# An antibody Fv against a fungal acylphosphatase

Let's begin with the surface our antibody covers: a pair of loops, flanked by helix and strand, on an acylphosphatase from the Pezizomycotina. Every structure here is computed, and every verdict on binding is a prediction drawn from the modelled interface, with nothing measured.

The target sequence: MSNLKRIAFTVHGTVQGVGFRAFVQRKASHYGITGYVKNTSDGKVAGEAQGDPDSLKKLTADLNSGPRSAHVVKVETKELQPKEGERSFEA

The starting Fv: VH: EVKLVESGGGLVAPGGSLKLSCAASGFTFSDSEMSWVRQTPEKRLEWVAYISSDGDNTYYPDTVKGRFTISRDNAKNTLYLQMSSLKSEDTAIYYCIREDDDSAYWGQGTTLTVSS VL: DVLMTQTPLSLPVSLGDQASISCRSSQTFLNSNGKNYVEWYLQKPGQSPKLLIYRTSNRVSGVPDRFSGSGSGTDFTLKISRVEAEDLGVYYCFQIYEMRYTFGGGTKLEIK

Predicted complex (target, then binder):
């Protein structure tokens, strides 16, 4: 088990109303990643994800692809300090 | 096995109304986005509606906006398409589609004919 | 609006031939990973369309490796290296952009 890493992410594009949050939650849960995702008031999808670095790399690739109906223009990430005791990925 | 069975097609006069249903099984319906696509007699494929998994977001092309309403009942695993003000141009086979992350699963279709 | 133009409209072949079907989008757009996303469907007689290729070049599980997809910019191609009888039908390309679902007009692959 690698040390836990945490990232903040912001997804730009046609990303709200296209199943993006549910997509992220499914991928994150599959990879064992904890955190959350939400719609922002300015039309983006943002959240935080924590897990081993290989799992986060997979999730980041999924964020850049998006679900079938989305069009992702840009994904921004920033490293954060890991949290203790987080057990789920919330949407 | 993913299974999508459309029903409710038939013959309708211009200006009439009809509601299509799609019974879904073999997957968690409430987690899936759904669409309707139609195929005209000329074999063209045309998208007609999309609905988010919770039902809160719907999208339509201009050709049907205001006349067609997509809806879902997640307790019954059923997708609907309410059609009104039907035109001869709406004559087509209507397919129910489960959106997946990288793919789409199509039903067998139900036929609407709009004719005087 | 995005238009997807397929050529040819009809493609007569002999069994065993190579076949090539073109699809042109009226505009280019890329996801943040630098990739275009076009899908290819086959509709056999009496059936609903079935997905063959997603994300331009990826075969759906169970699709034979004689099918290949490629493309860049606005131009996309489906190739069949050796046509078999089960490959006959109508092929459609497909793209989603900003919740606009756009299908090509179809290419009928048929025996000479």

Numbering runs sequentially along each chain, without an antibody numbering scheme. Antibody residues are labelled heavy-chain or light-chain, and unlabelled residues are the target's.

One target loop runs through Gln16 to Gly19, the other from Gly66 to Ser69. Beside them are helical Phe23, Arg26, Asn64 and Ser65, and strand residues Thr14 and His71 to Lys74. At the start, Arg68 forms salt bridges with heavy-chain Glu99 and light-chain Glu39. A script chooses the substitutions, building each variant on the best design so far.

## Heavy-chain S103F + light-chain Y37W + light-chain E98H

If S103F + Y37W + E98H is introduced, the predicted verdict for binding is improvement. In CDR-L3, light-chain Glu98 only grazes Thr14, whereas histidine hydrogen-bonds to it and rests against His71, as suits a ring that is both flat and polar. Light-chain Trp37 meets Ser65 more fully than tyrosine does, while heavy-chain Phe103 stays at the fringe of Arg68. We cannot divide the credit, and all three are carried forward.

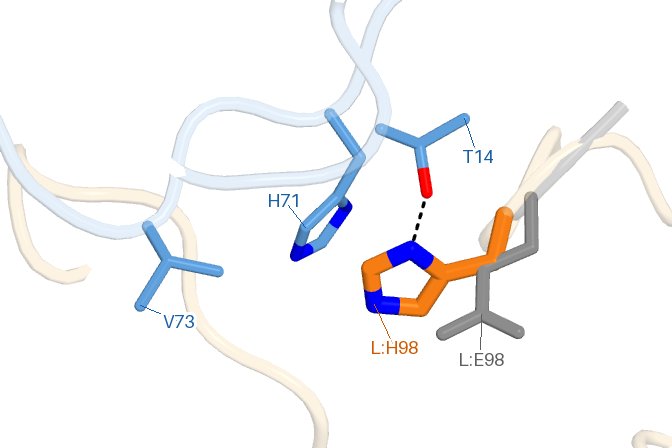
Light-chain E98H near Thr14, His71 and Val73, with the old side chain gray, the new one orange and target residues blue. Each close-up shows one of several predicted models, with close polar atoms joined by dashes; a bond that most other predictions lack is treated as absent in the text.

## Heavy-chain D101G + light-chain L30F + light-chain R55K

Next comes D101G + L30F + R55K, and predicted binding worsens. Heavy-chain Asp101, in CDR-H3, lies against Phe23 and forms a salt bridge with Arg26. Glycine gives up both, keeping only the backbone hydrogen bond to Arg68. Light-chain Phe30 preserves a backbone bond to His71, but light-chain Lys55 loses arginine's bond to the Gly66 backbone. The missing polar links plausibly explain the decline.

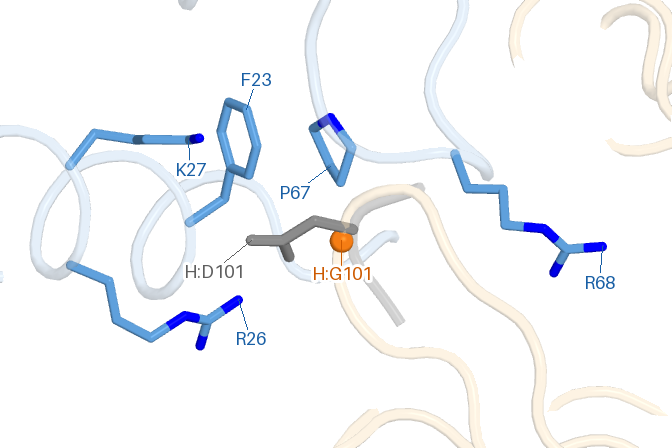
Heavy-chain D101G beside Phe23, Arg26 and Arg68.

## Heavy-chain D100M + D101Y + F103W

The D100M + D101Y + F103W variant is predicted to leave the antibody less able to bind. Heavy-chain Tyr101 leans on Phe23 and Arg26 and keeps the backbone bond to Arg68, but a neutral ring cannot form the salt bridge. Heavy-chain Met100 and Trp103, like their predecessors, hardly reach Arg68. Bulk seems a poor exchange for charge here.

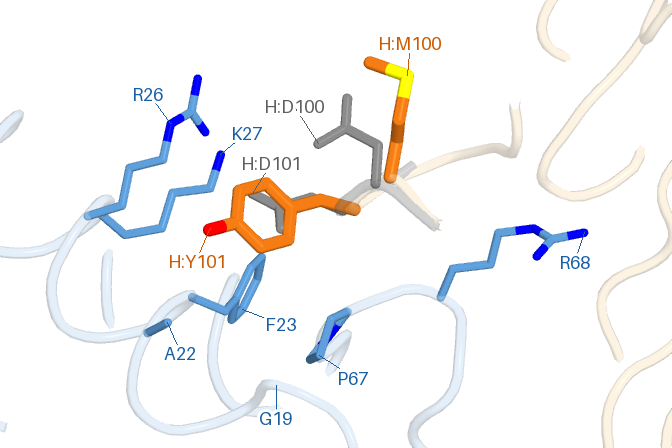
Heavy-chain D101Y and D100M, with Phe23, Arg26 and Arg68 nearby.

## Heavy-chain E33L + heavy-chain D101M + light-chain H98S

Carrying E33L + D101M + H98S, the modelled complex appears less stable than the best design so far. Heavy-chain Met101 touches Phe23 and Arg26 without pairing charges, although heavy-chain Asp100 takes over the salt bridge. Light-chain Ser98 loses Thr14 and only brushes His71. Heavy-chain Leu33 adds Gly19 to the existing Val18 contact, evidently too little to compensate.

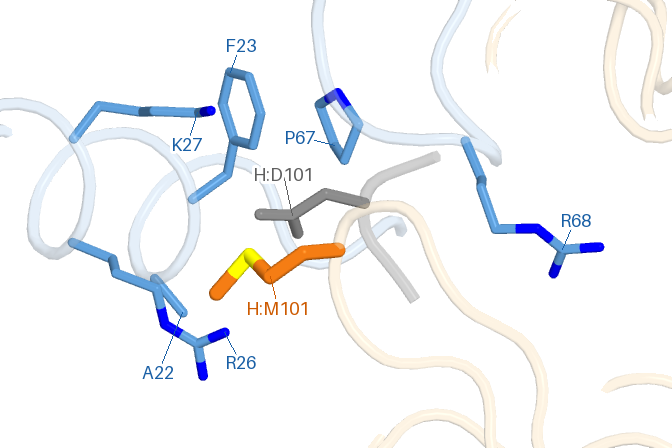
Heavy-chain D101M facing Phe23, Arg26 and Arg68.

## Light-chain I96F + Y97F + Y101F

With I96F + Y97F + Y101F introduced, the forecast for binding is severe impairment. All three sit in CDR-L3. Light-chain Phe96 adds Ser69 to its Arg68 contact, and light-chain Phe97 stays against His71. Light-chain Phe101, however, lacks the hydroxyl that bonds to Ser69 and has no lasting target contact. That loss is a likely contributor, though a ring at light-chain position 96 may also crowd the loop.

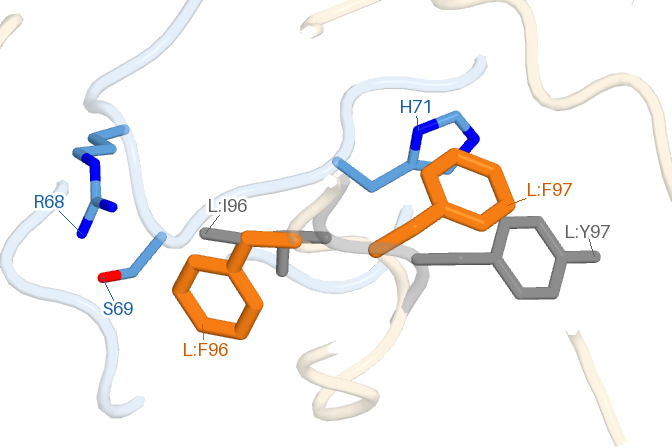
Light-chain I96F and Y97F alongside Arg68, Ser69 and His71.

## Light-chain F94Y + I96A + Y101M

For F94Y + I96A + Y101M, predicted binding worsens sharply. The antibody cannot be placed reliably, so we can reason only from the old contacts. Light-chain Phe94 and Ile96 line Arg68, and light-chain Tyr101 bonds to Ser69. Making one wall more polar, shrinking the other and removing that bond probably spoils the fit around this loop.

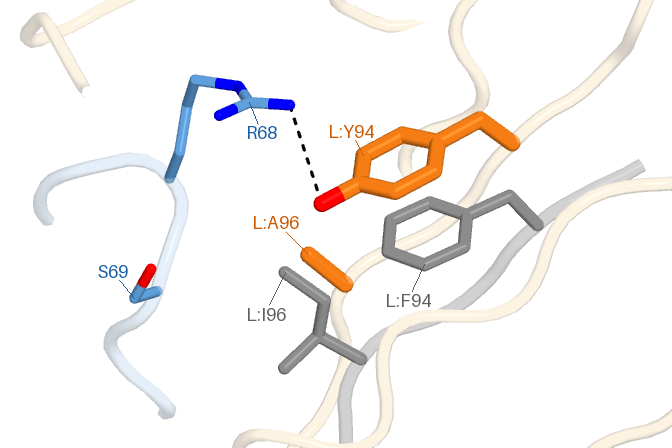
Light-chain I96A and F94Y around Arg68 and Ser69.

## Heavy-chain E99R + heavy-chain F103M + light-chain Y101L

The E99R + F103M + Y101L variant is expected to be far less able to bind. No dependable arrangement emerges. Arginine replaces heavy-chain Glu99, a salt-bridge partner of Arg68, so attraction presumably becomes repulsion. Light-chain Leu101 also cannot hydrogen-bond to Ser69 as tyrosine does. Heavy-chain Phe103 has little direct contact to lose.

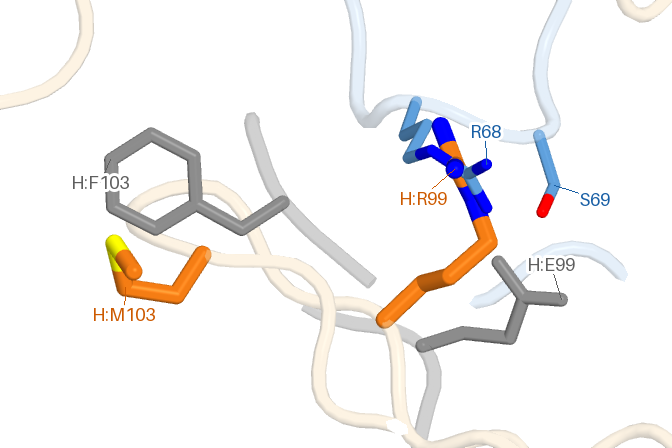
Heavy-chain E99R and F103M near Arg68 and Ser69, with the variant laid onto the earlier design's pose.

## Heavy-chain Y50T + light-chain S32G + light-chain F94S

Bearing Y50T + S32G + F94S, the complex is predicted to be much less stable. Its geometry is uncertain. Beforehand, light-chain Ser32 in CDR-L1 hydrogen-bonds to Asn64 and the Val72 backbone, nestling against Val72 through Lys74. Glycine may loosen that turn, while the other substitutions remove rings that support Ser69 (heavy-chain Tyr50) and Arg68 (light-chain Phe94).

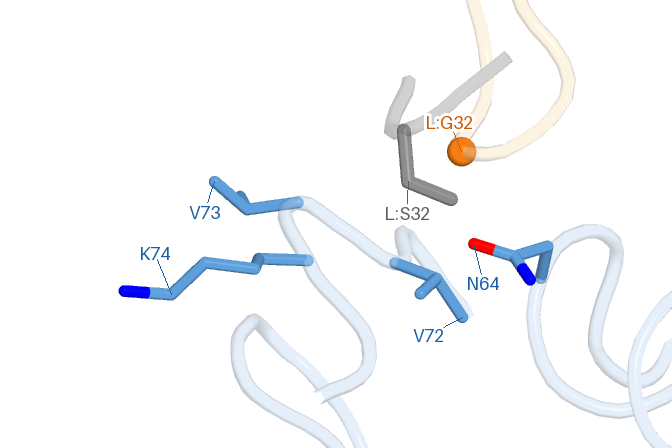
Light-chain S32G next to Asn64, Val72, Val73 and Lys74.

## Heavy-chain Y59V + light-chain S32D + light-chain R55V

If we introduce Y59V + S32D + R55V, the computed verdict is a large impairment. We get no trustworthy placement. Light-chain Asp32 would bring a charge into serine's snug site beside Val72 and Val73, and light-chain Val55 cannot reproduce arginine's bond to Gly66. Either could matter, whereas heavy-chain Tyr59 only skims Gln16 and Gly17 before the change.

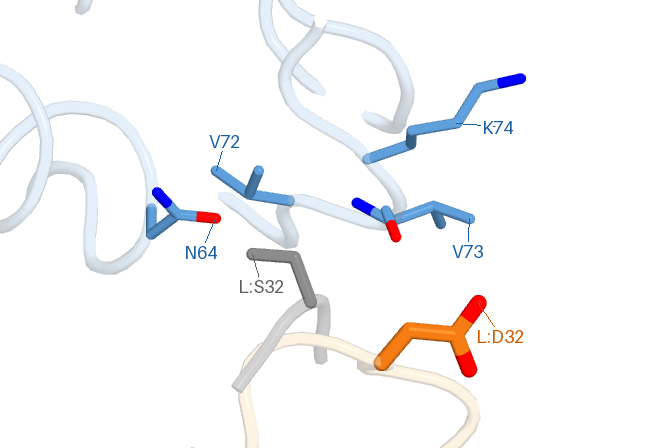
Light-chain S32D near Asn64 and Val72 to Lys74, with the variant superimposed on the earlier design's pose.

## Heavy-chain D101I + light-chain S32M + light-chain Y101N

Now take D101I + S32M + Y101N: modelled binding weakens. Heavy-chain Ile101 touches Phe23, Arg26 and Pro67 but forfeits the salt bridge. Light-chain Met32 lies against Asn64, Val73 and Lys74 with none of serine's hydrogen bonds, and light-chain Asn101 no longer holds Ser69. Nonpolar contact apparently fails to repay these polar losses.

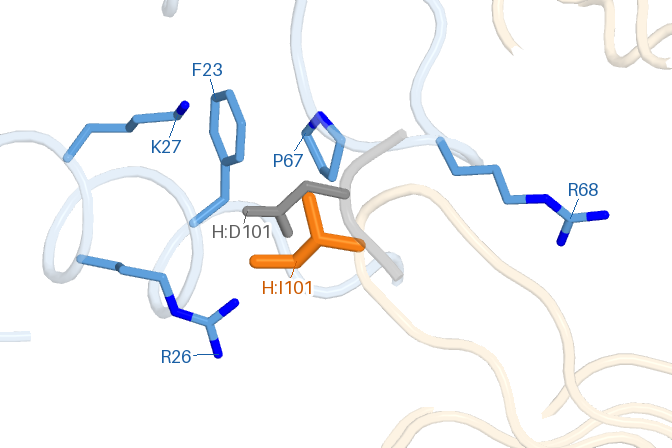
Heavy-chain D101I among Phe23, Arg26, Pro67 and Arg68.

## Heavy-chain D101N + heavy-chain F103L + light-chain S32R

The D101N + F103L + S32R variant is predicted to bind less well. Heavy-chain Asn101 keeps just a hydrogen bond to Arg26, and heavy-chain Leu103 remains peripheral. Light-chain Arg32 bonds to Asn64 but leaves Val72 through Lys74, while light-chain Leu30 loses its backbone bond to His71. The long side chain may be pushing CDR-L1 off the strand.

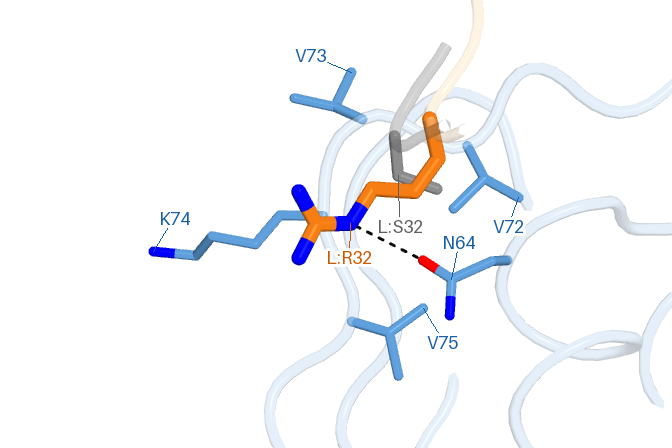
Light-chain S32R with Asn64 and Val72 to Val75.

## Heavy-chain Y50T + heavy-chain E99S + light-chain S32V

With Y50T + E99S + S32V, the computed complex looks far less stable than the best design so far. Its arrangement is unresolved. Heavy-chain Ser99 removes a charge partner of Arg68, and heavy-chain Thr50 removes the ring beside Ser69. Branched light-chain Val32 may also fit poorly where serine meets Asn64 and Val72.

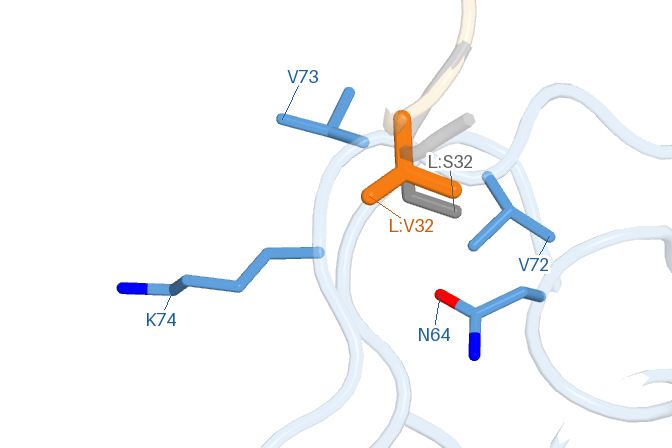
Light-chain S32V beside Asn64, Val72, Val73 and Lys74.

## Heavy-chain D101N + light-chain L30H + light-chain Y97W

When D101N + L30H + Y97W goes in, the predicted verdict is impairment. This time heavy-chain Asn101 retains Phe23 and the backbone bond to Arg68 but loses Arg26. Light-chain His30 gives up the backbone bond to His71, while light-chain Trp97 keeps tyrosine's contact there. Asparagine has nearly aspartate's shape, which hints that the charge itself matters.

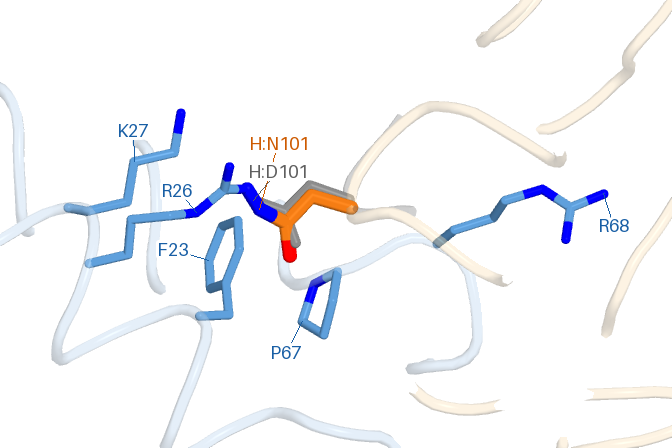
Heavy-chain D101N near Phe23, Arg26 and Arg68.

## Light-chain N31L + S32R + M99I

Turning to N31L + S32R + M99I, predicted binding falls steeply. Light-chain Leu31 moves closer to His71, but light-chain Arg32 keeps only Val73 and sheds serine's hydrogen bonds. Light-chain Ile99 retains Val18 and loses Ser69. Neighbouring bonds to His71 and Gly66 vanish too, again suggesting that a large residue unseats CDR-L1.

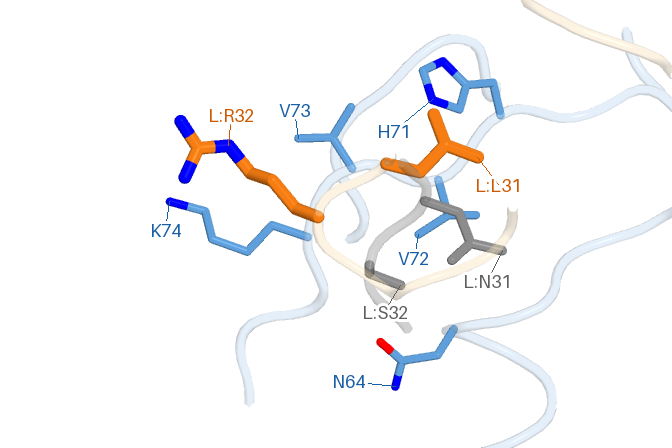
Light-chain S32R and N31L near Asn64 and His71 to Lys74.

## Heavy-chain Y50F + light-chain F29T + light-chain S32A

The Y50F + F29T + S32A variant is predicted to leave the antibody better able to bind. Light-chain Ala32 loses the hydrogen bonds to Asn64, yet fits against Asn64, Val72 and Val73 and keeps the backbone bond to Val72. Small size may therefore matter more than the hydroxyl. Heavy-chain Phe50 adds nonpolar Val18 to its Ser69 contact, while light-chain Thr29 largely lets go of His71. All three go forward together.

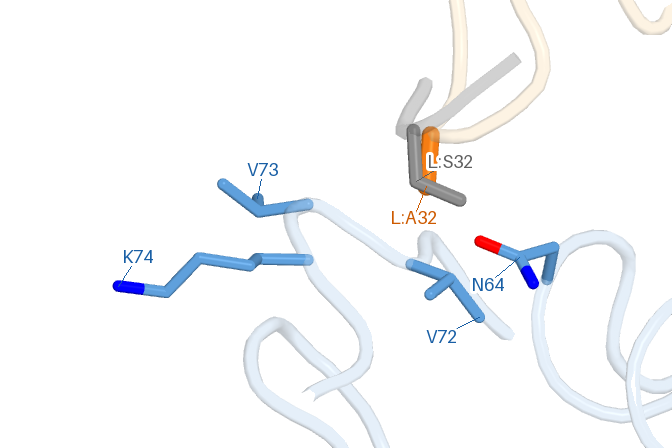
Light-chain S32A against Asn64, Val72, Val73 and Lys74.

## Light-chain T29Y + E39Q + R55L

Carrying T29Y + E39Q + R55L, the modelled complex appears much less stable than the best design so far. No binding mode is convincing. Light-chain Thr29 and Arg55 are by now only lightly engaged, with His71 and with Ser65 and Gly66 respectively. That makes neutralizing light-chain Glu39, a salt-bridge partner of Arg68, the leading suspect.

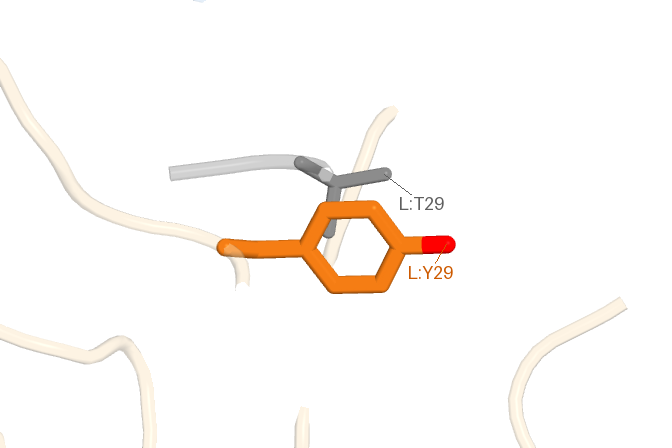
Light-chain T29Y, with no target residue close enough to be drawn.

## Heavy-chain E33I + S52A + F103W

If E33I + S52A + F103W is introduced, the prediction for binding is heavy impairment. Heavy-chain Ile33 still meets Val18, and heavy-chain Ala52 and Trp103 remain marginal to Gly17 and Arg68. Ser69 loses its contact with light-chain Met99 but gains a bond from heavy-chain Glu99. These contacts do not explain so large a drop.

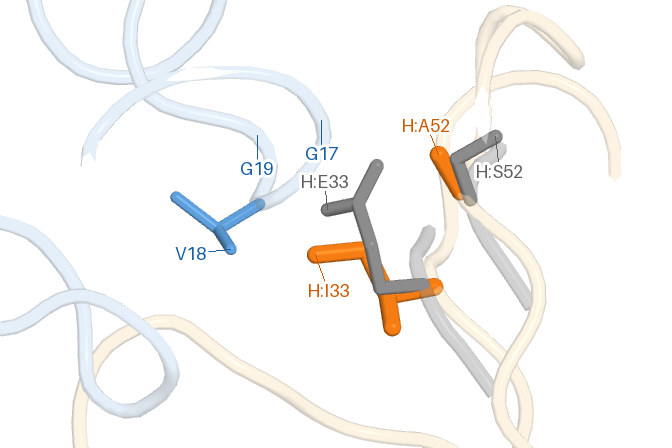
Heavy-chain E33I and S52A beside Gly17, Val18 and Gly19.

## Heavy-chain Y59W + heavy-chain D100E + light-chain N33G

Here we have Y59W + D100E + N33G, and predicted binding improves. In CDR-H2, heavy-chain Trp59 trades tyrosine's bond to the Gln16 backbone for contact with Gly17, whose lack of a side chain lets a broad ring approach. Light-chain Gly33 exchanges a bond to Ser65 for a backbone bond to Asn64, perhaps helped by glycine's flexibility. Heavy-chain Glu100 stays at the edge of Arg68. All three are kept, their separate contributions unknown.

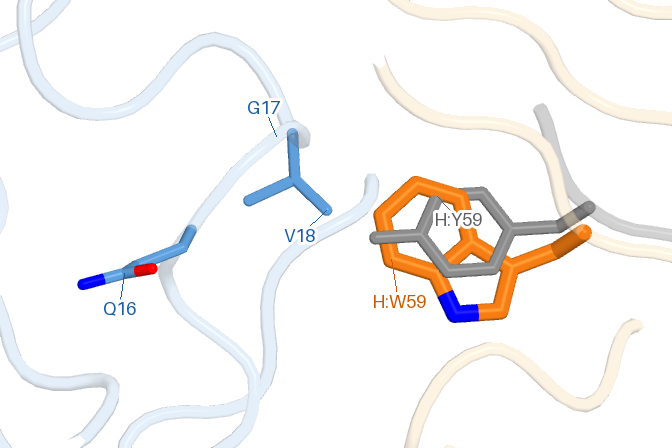
Heavy-chain Y59W over Gln16, Gly17 and Val18.

## The resulting antibody

That variant is the best overall, with a confidently modelled interface and predicted binding far better than at the start. It carries heavy-chain Y50F + Y59W + D100E + S103F and light-chain F29T + S32A + N33G + Y37W + E98H.

Its sequence: VH: EVKLVESGGGLVAPGGSLKLSCAASGFTFSDSEMSWVRQTPEKRLEWVAFISSDGDNTWYPDTVKGRFTISRDNAKNTLYLQMSSLKSEDTAIYYCIREEDDFAYWGQGTTLTVSS VL: DVLMTQTPLSLPVSLGDQASISCRSSQTTLNAGGKNWVEWYLQKPGQSPKLLIYRTSNRVSGVPDRFSGSGSGTDFTLKISRVEAEDLGVYYCFQIYHMRYTFGGGTKLEIK

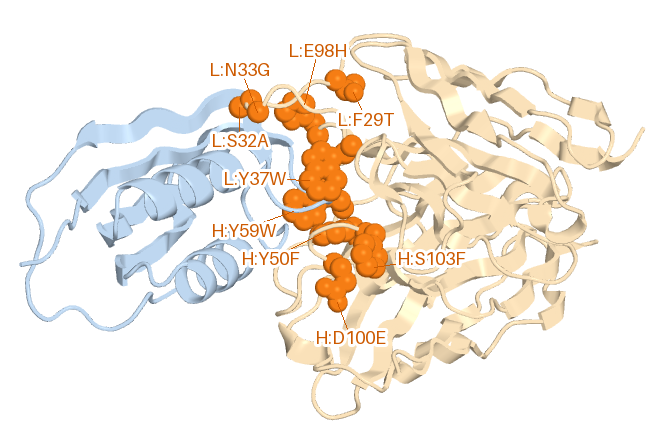
The whole final complex, with the target pale blue, the antibody pale orange and side chains that differ from the start as orange spheres.

## What this target wants

Since the substitutions come in groups, these preferences are inferences. Above all, the predictions favor enclosing Arg68: acids at heavy-chain 99 and light-chain 39, a hydrogen bond from light-chain Tyr41, and walls formed by light-chain Trp37, Phe94 and Ile96. Next door, Ser69 is best served by the hydroxyl of light-chain Tyr101, and Arg26 by the charge of heavy-chain Asp101.

Around that core, they favor aromatics at heavy-chain 50 and 59 against Val18 and Gly17, and histidine at light-chain 98 for Thr14 and His71. Small residues, light-chain Ala32 and Gly33, let the antibody's backbone bond to Val72 and Asn64.

They disfavor neutralizing or reversing those acids, replacing light-chain Tyr101, and putting anything long, branched or charged at light-chain 32. On this surface, extra bulk is seldom predicted to make up for a lost salt bridge.